The surface this antibody Fv covered on its target, a Roadblock/LAMTOR2 domain-containing protein from unclassified Acidobacteriota, combined a hydrophobic patch of strand and helix side chains with acidic loops and exposed backbone near the C-terminus. All structures and outcomes here were predicted by a model and, though plausible, have not been verified by experiment.

Target sequence: MRSVLQEVLDRIPGSLGAAVVGLDGIPVEKVSARPGFSIDLASAEAIGVIKRAVASMRDRPAGDLEELSITGKSGLTVLRALGSDYYLCVVVGPDGIPGRARYEAWRAGLQLQEAIG

Starting Fv: VH: EVQLVESGGALVQPGRSLRLSCAASGFNLIFYTMHWVRQAPGKGLEWVSGIRPGSIIIGYADSVKGRFTISRDNAKNSLYLQVNSLRAEDTALYYCVKRPRVDRNGKMLPGSSGYWGQGTLVTVSS VL: DIVMTQFPLSLPVTPGEPASISCRSSQSLLNSDGNNYLDWYLQKPGQSPQLLIYLASNRASGVPDRFSGSGSGTDFTLKISRVEAEDVGVYYCMQSLKLPTFGQGTRLEIK

The predicted pose of the binder on its target:
């Protein structure tokens, strides 16, 4: 579990942290790339956004939420569903490459989903 | 096949310590809320302690606070209860309990049902 | 701590008849997510407890239709529409909104 998250950070230049997060916004497992970055805070904020996104997608033809990414001036966050009760949260700094982050989150998501069951 | 196998219960004198273990198989323990629940002979159920997914401890019953410590070892897929300064009133069958996973709507996820082990007996007697 | 009170504590029933067990909590178990954090367990003679009802009204996998849970806030009921011999045992309610606590148990027996 932690080794999969660490590999995500190793494969994404500029990554700040990664976590598997429950619906309560609290990480089950986490890794940080540098001191001072709070993956806990990012995870809590991310789950708040996820809940609103899921609500807005209810009754829509697109089906269940699989991925959400948030890009801003200070970096990006990729959120990937791991079933219906967990999410992979990957946070990358301002110089990060969104496509790389989304690809690595997808790839790690396959391994994490298998571990979750 | 989900299994929970408790061990470490014994007959001990007051003031002694034991380490109770719960070996889990058929699921990854870190993703489930787990509890220790005890039942004194001829008595009802008493929640002792619990741990949320990951390593976040829910807490302890007042009767054991400060004496008992819950933990888990993800590599061994095992839950533990360190029981210190044992008293006669701690005599009970100690169950390891897996709670089901539910989605945001309160529906149980397939394959995530709850389960109770068969328990390990702790007897504290002079 | 939230105190859970069950009644009756002893419930003799005739097979085929309905049975009803009440559980009252000292505080509301209704969470902001709309769920009541109340479970029902059955401990059959010589066995570990098993989950019957979770979140007040949802039957656990494999639990027969004759079991149903209802209630909200502080008052909850477990109903068995037609009691069978295999339903004998002790029924417990448990809240998990705060640090979990159990009711005293209701012993269901065939008379």
């Amino acid at each position: 579990m932690r080794s999969v998250l660490q590999e995500v950070l190793d494969r994404i230049p500029g990554s700040l942290g990664a976590a598997v997060v429950g619906l309560d916004g609290i990480p089950v497992e986490k890794v940080s790339a540098r001191p001072g970055f709070s993956i806990d805070l990012a995870s809590a904020e991310a789950i708040g956004v996820i809940k609103r996104a899921v609500a807005s997608m209810r009754d829509r033809p697109a089906g269940d939420l699989e991925e959400l990414s948030i890009t801003g001036k200070s970096g990006l966050t990729v959120l990937r569903a791991l079933g219906s009760d967990y999410y992979l949260c990957v946070v990358v700094g301002p110089d990060g490459i969104p496509g790389r982050a989304r690809y690595e989150a997808w790839r790690a998501g396959l391994q994490l989903q298998e571990a979750i069951g | 096949e989900v299994q929970l196998v408790e061990s470490g219960g014994a007959l001990v004198q007051p003031g002694r310590s034991l380490r109770l273990s719960c070996a889990a198989s058929g699921f990854n323990l870190i993703f489930y809320t787990m509890h220790w629940v005890r039942q004194a002979p001829g008595k009802g159920l008493e929640w002792v302690s619990g741990i949320r997914p990951g390593s976040i401890i829910i807490g302890y019953a007042d009767s054991v606070k400060g004496r008992f410590t819950i933990s888990r070892d993800n590599a061994k897929n095992s839950l533990y209860l360190q029981v210190n300064s044992l008293r006669a009133e701690d005599t009970a069958l100690y169950y390891c309990v897996k709670r089901p996973r539910v989605d945001r709507n309160g529906k149980m996820l397939p394959g995530s049902s709850g389960y109770w082990g068969q328990g390990t007996l702790v007897t504290v007697s002079s | 701590d939230i105190v859970m009170t069950q009644f009756p504590l002893s419930l003799p029933v005739t097979p085929g008849e309905p049975a009803s067990i009440s559980c009252r909590s000292s505080q509301s178990l209704l969470n902001s997510d709309g769920n009541n954090y109340l479970d029902w367990y059955l401990q059959k003679p010589g066995q570990s407890p098993q989950l019957l009802i979770y979140l007040a009204s949802n039957r656990a996998s494999g639990v027969p239709d004759r079991f149903s849970g209802s209630g909200s806030g502080t008052d909850f009921t477990l109903k068995i529409s037609r009691v069978e011999a295999e339903d004998v045992g002790v029924y417990y309610c448990m809240q998990s909104l705060k640090l979990p606590t159990f009711g005293q148990g209701t012993r269901l027996e065939i008379k």

Numbering runs sequentially along each chain, without an antibody scheme. Initially, heavy-chain Phe31 in CDR-H1 nestled among target Met1, Val28, Tyr86 and Ile116, while heavy-chain Arg52 in CDR-H2 and Arg101 in CDR-H3 formed salt bridges with target Asp24 and Asp85, respectively. Each variant was compared with the parent sequence, meaning the best design up to that point.

Heavy-chain Gly54Arg/Leu109Ile was far less likely to bind, by the model. Gly54 in CDR-H2 had grazed target Val28, and Leu109 in CDR-H3 had rested against target Asp85. The variant could not be placed reliably, so its contacts were unknown, but arginine may have needed more room than the glycine site offered.

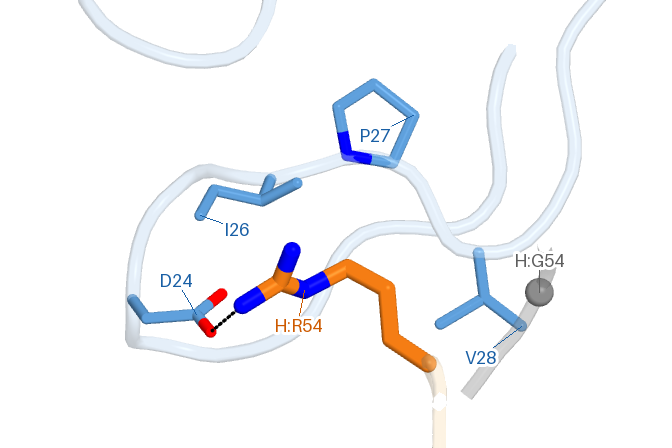
Heavy-chain Gly54Arg near target Asp24, Ile26 and Val28, with the old residue gray, the new one orange and target residues blue. Dashes in these pictures mark polar contacts in a single prediction; the description keeps to bonds found in a majority of the models.

Heavy-chain Ile30Leu/Arg104Leu with light-chain Asn35Phe was far inferior by the score. Heavy-chain Ile30 and Arg104 had lain against target Val28 and Val54, respectively, while light-chain Asn35 had no consistent partner on the target. No dependable complex emerged, and the old contacts did not explain the drop.

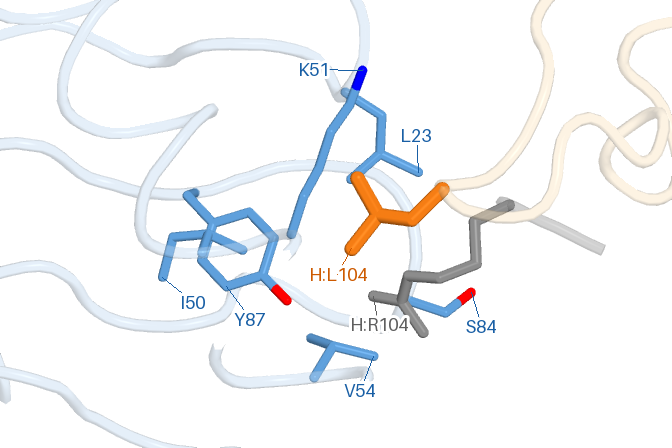
Heavy-chain Arg104Leu beside target Leu23, Ile50, Lys51 and Val54.

The model rated heavy-chain Phe31Met/Gly54Leu/Arg104Leu much less likely to bind. It put a flexible methionine where the phenyl ring had met the hydrophobic patch, and leucines near target Val28 and Val54. Losing the ring was a plausible cost, though the variant's placement was too uncertain to show it.

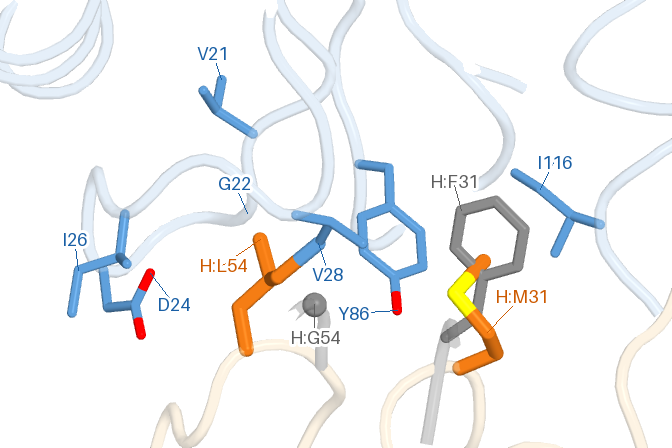
Heavy-chain Phe31Met/Gly54Leu with target Ile26, Val28, Tyr86 and Ile116.

Heavy-chain Phe31Tyr/Arg52Ile/Arg104Phe came out far inferior by the score. Isoleucine could not reproduce the salt bridge from Arg52 to target Asp24, and tyrosine brought a hydroxyl to a largely nonpolar site. Either might have hurt, as might the new ring near target Val54, but there was no trustworthy structure to inspect.

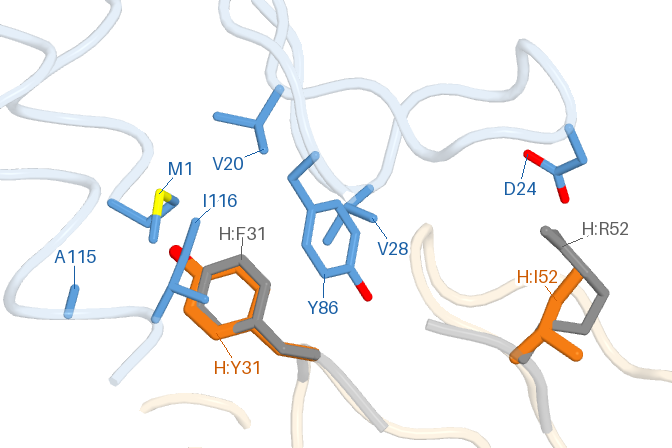
Heavy-chain Phe31Tyr/Arg52Ile overlaid on the parent complex, near target Met1, Asp24, Val28 and Tyr86.

Heavy-chain Ile56Arg/Leu109Ile with light-chain Asn35Phe was far more likely to bind, by the model, and became the parent sequence. Heavy-chain Ile56 in CDR-H2 had leaned on target Ile26. Arginine kept that contact and added a salt bridge to target Asp24, a natural fit for a side chain with a hydrocarbon stem and a charged tip. Heavy-chain Ile109 met target Asp85 as leucine had, and light-chain Phe35 in CDR-L1 still made no lasting target contact. Arg56 was therefore the likeliest contributor, though it was never tested alone.

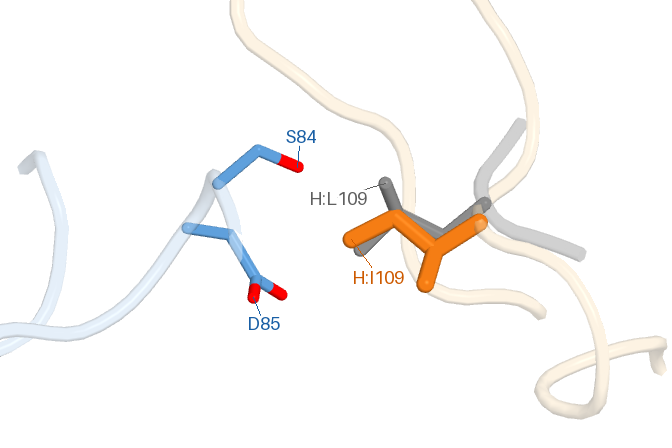
Heavy-chain Leu109Ile next to target Ser84 and Asp85.

Against this new parent sequence, heavy-chain Phe31Trp/Asp103Thr/Ile109Leu was far inferior by the score. Asp103 had only brushed target Ser84, and both residues tried at 109 had previously reached target Asp85. Tryptophan may have been too large for the Phe31 site, although the model found no convincing arrangement to confirm it.

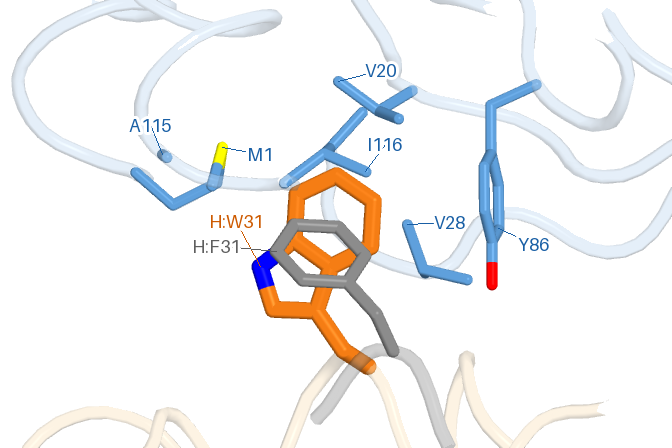
Heavy-chain Phe31Trp among target Met1, Val20, Val28, Tyr86 and Ile116.

With heavy-chain Phe31Val/Pro53Glu/Gly54His, the model judged binding much less likely. Pro53 had sat at the edge of target Val28 and Tyr86, with Gly54 beside it. The new contacts were unresolved, but valine probably underfilled the Phe31 site while charge and bulk arrived next door.

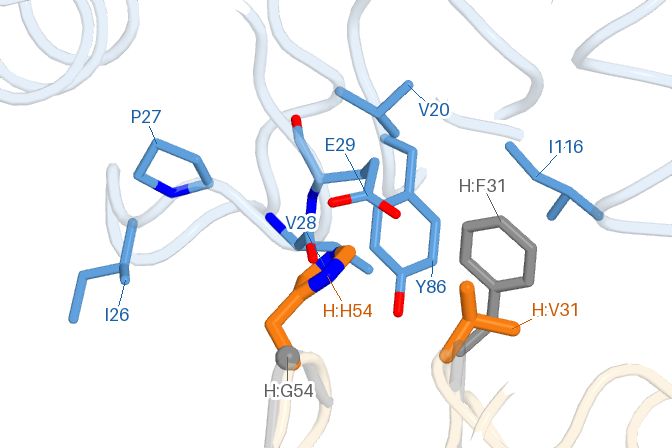
Heavy-chain Phe31Val/Gly54His superimposed on the parent complex, with target Ile26, Val28, Tyr86 and Ile116.

By the score, heavy-chain Arg101Tyr/Arg104Gln was far inferior. Arg101 had paired with target Asp85, lain against Tyr86 and hydrogen-bonded to the backbone of Ile116 and Gly117, while heavy-chain Arg104 touched target Val54. The variant had no credible placement, perhaps because a neutral tyrosine could replace neither the charge nor the spread of hydrogen-bond donors.

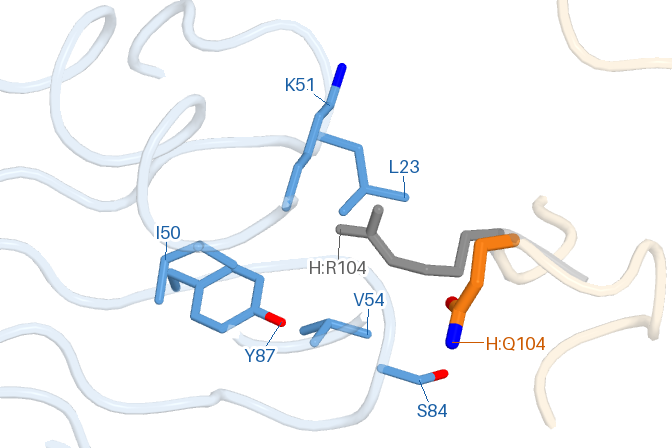
Heavy-chain Arg104Gln laid over the parent complex, beside target Leu23, Lys51 and Val54.

Heavy-chain Ile30Leu/Arg104Leu was superior by the score and was carried forward. Leu30 kept the contact with target Val28 and also reached Glu29. Leu104 met target Leu23 and Lys51 as well as Val54, suggesting that a compact hydrophobic side chain suited this spot. Nearby, heavy-chain Asp103 settled against target Ser84, and heavy-chain Asn105 gained a hydrogen bond to target Arg58.

The same pair had fared badly in the second variant, which differed from this one only in lacking heavy-chain Ile56Arg/Leu109Ile. Its predicted value apparently depended on the rest of the interface.

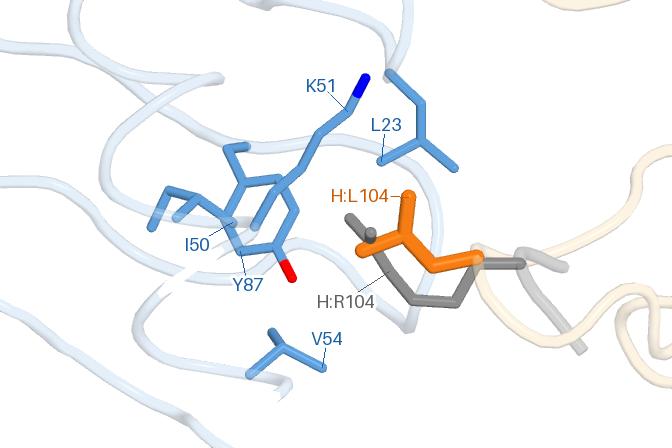
Heavy-chain Arg104Leu with target Leu23, Ile50, Lys51, Val54 and Tyr87.

Heavy-chain Gly54Leu/Leu104Tyr was much less likely to bind, by the model, than the updated parent sequence. It enlarged both the glycine near target Val28 and the leucine against target Leu23, Lys51 and Val54, and no clear binding mode remained. Arginine, leucine and histidine at 54 had all accompanied large losses, hinting at a need for glycine's size or backbone freedom.

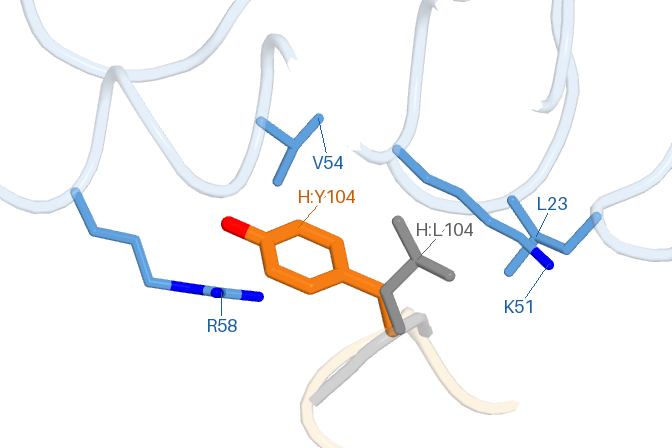
Heavy-chain Leu104Tyr overlaid on the parent complex, near target Leu23, Lys51, Val54 and Arg58.

Heavy-chain Arg101Lys/Leu104Tyr/Asn105Asp proved far inferior by the score. Lysine preserved the charge facing target Asp85 but lacked the broad guanidinium group, which may have been needed to reach the target backbone too. Tyrosine again replaced the well-seated Leu104. Aspartate could in principle have paired with target Arg58, but no reliable structure supported that.

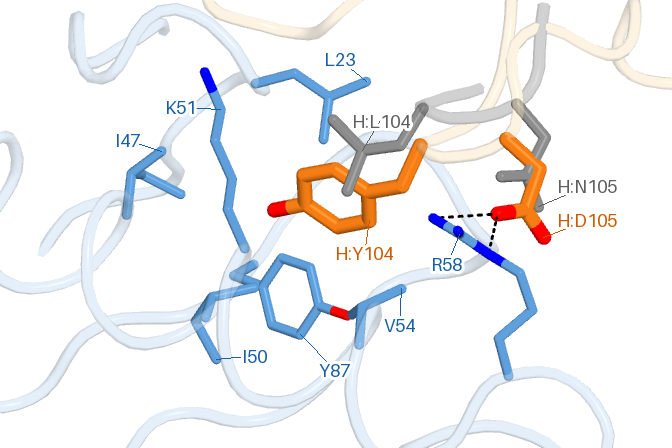
Heavy-chain Leu104Tyr/Asn105Asp alongside target Leu23, Lys51, Val54 and Arg58.

The model found heavy-chain Pro53Val/Arg101Tyr far less likely to bind. This removed the salt bridge to target Asp85 again, along with a proline that may have shaped CDR-H2 near target Val28. The resulting geometry was uncertain, and the two effects could not be separated.

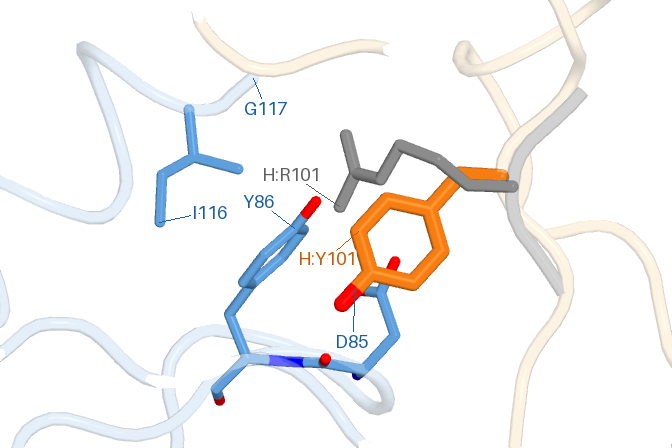
Heavy-chain Arg101Tyr superimposed on the parent complex, with target Asp85, Tyr86, Ile116 and Gly117.

Heavy-chain Leu30Arg/Pro53Arg/Val102Ile was far inferior by the score. Leu30 had covered target Val28 and Glu29, and Val102 had skimmed target Leu23 and Asp85. Long, charged side chains at 30 and 53 may have crowded the hydrophobic patch, although their contacts could not be assigned.

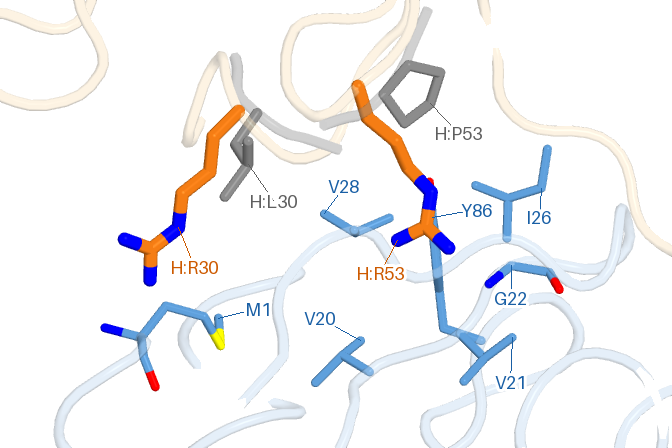
Heavy-chain Leu30Arg/Pro53Arg laid over the parent complex, near target Met1, Ile26, Val28 and Tyr86.

For heavy-chain Leu30Glu/Pro53Ile/Asp103Glu, binding was much less likely by the model. Glutamate at 30 might have been repelled by target Glu29, Pro53 was lost again, and the side chain against target Ser84 grew longer. With no well-defined complex, each remained only a possible cause.

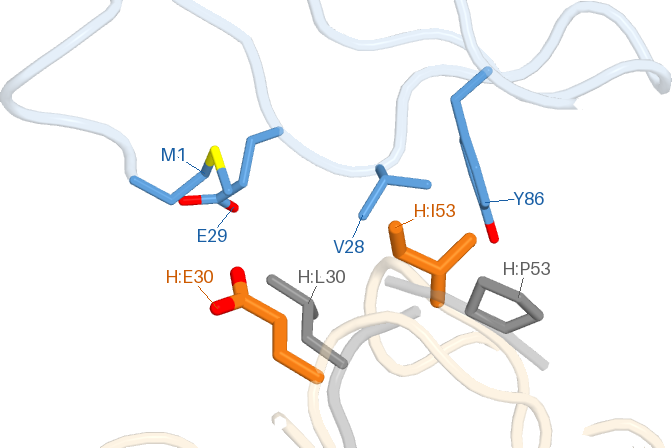
Heavy-chain Leu30Glu/Pro53Ile overlaid on the parent complex, beside target Met1, Val28, Glu29 and Tyr86.

Heavy-chain Leu30Trp/Asn105Leu was more likely to bind, by the model, and was kept. Trp30 exchanged leucine's packing against target Val28 and Glu29 for a hydrogen bond to the Val28 backbone, something an indole NH can supply. Leu105 gave up the hydrogen bond to target Arg58 and made only glancing contact with that residue and Val54. These trades did not clearly explain the gain, and neither mutation was isolated.

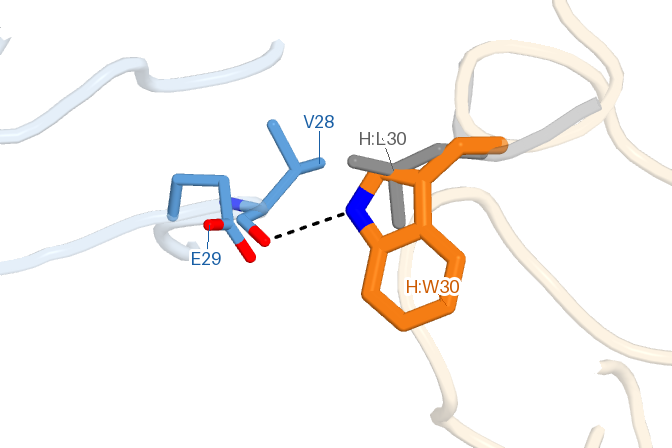
Heavy-chain Leu30Trp next to target Val28 and Glu29.

That variant was the best overall, far superior to the start by the score and with a confidently predicted interface. It carried heavy-chain Ile30Trp/Ile56Arg/Arg104Leu/Asn105Leu/Leu109Ile and light-chain Asn35Phe.

Final Fv: VH: EVQLVESGGALVQPGRSLRLSCAASGFNLWFYTMHWVRQAPGKGLEWVSGIRPGSRIIGYADSVKGRFTISRDNAKNSLYLQVNSLRAEDTALYYCVKRPRVDLLGKMIPGSSGYWGQGTLVTVSS VL: DIVMTQFPLSLPVTPGEPASISCRSSQSLLNSDGFNYLDWYLQKPGQSPQLLIYLASNRASGVPDRFSGSGSGTDFTLKISRVEAEDVGVYYCMQSLKLPTFGQGTRLEIK

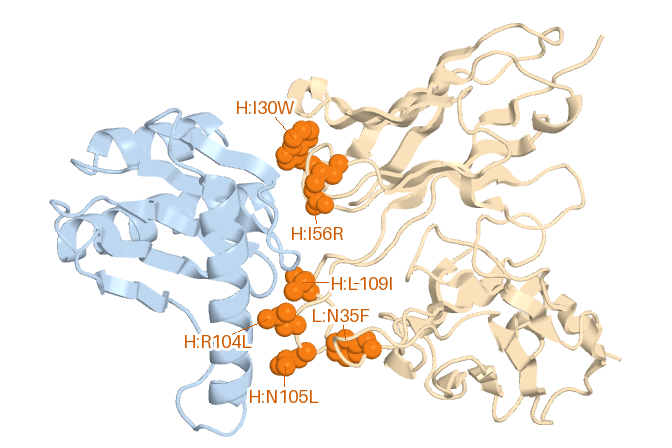
The whole final complex, with the target pale blue, the binder pale orange and side chains that differ from the start as orange spheres.

The predictions favored an interface carried by the heavy chain, with Phe31 on the patch of target Met1, Val28, Tyr86 and Ile116, and Arg101 linking target Asp85 to the C-terminal backbone. They favored a medium-sized aliphatic residue, leucine, at heavy-chain 104 against target Leu23, Lys51 and Val54. Arginine at heavy-chain 56 lay along target Ile26, though salt bridges to target Asp24 were not among the final contacts. Around this core, heavy-chain Asn28 and Trp30 hydrogen-bonded to the backbone of target Ala115 and Val28, respectively, and heavy-chain Asp103 and Ile109 covered the target loop at Ser84 and Asp85.

The predictions disfavored every variant that replaced heavy-chain Phe31, Pro53, Gly54 or Arg101, put an aromatic ring at 104, or put a charge at 30. Those mutations always came with others, so they are best treated as cautions, especially since one pair of mutations lost in one background and won in another.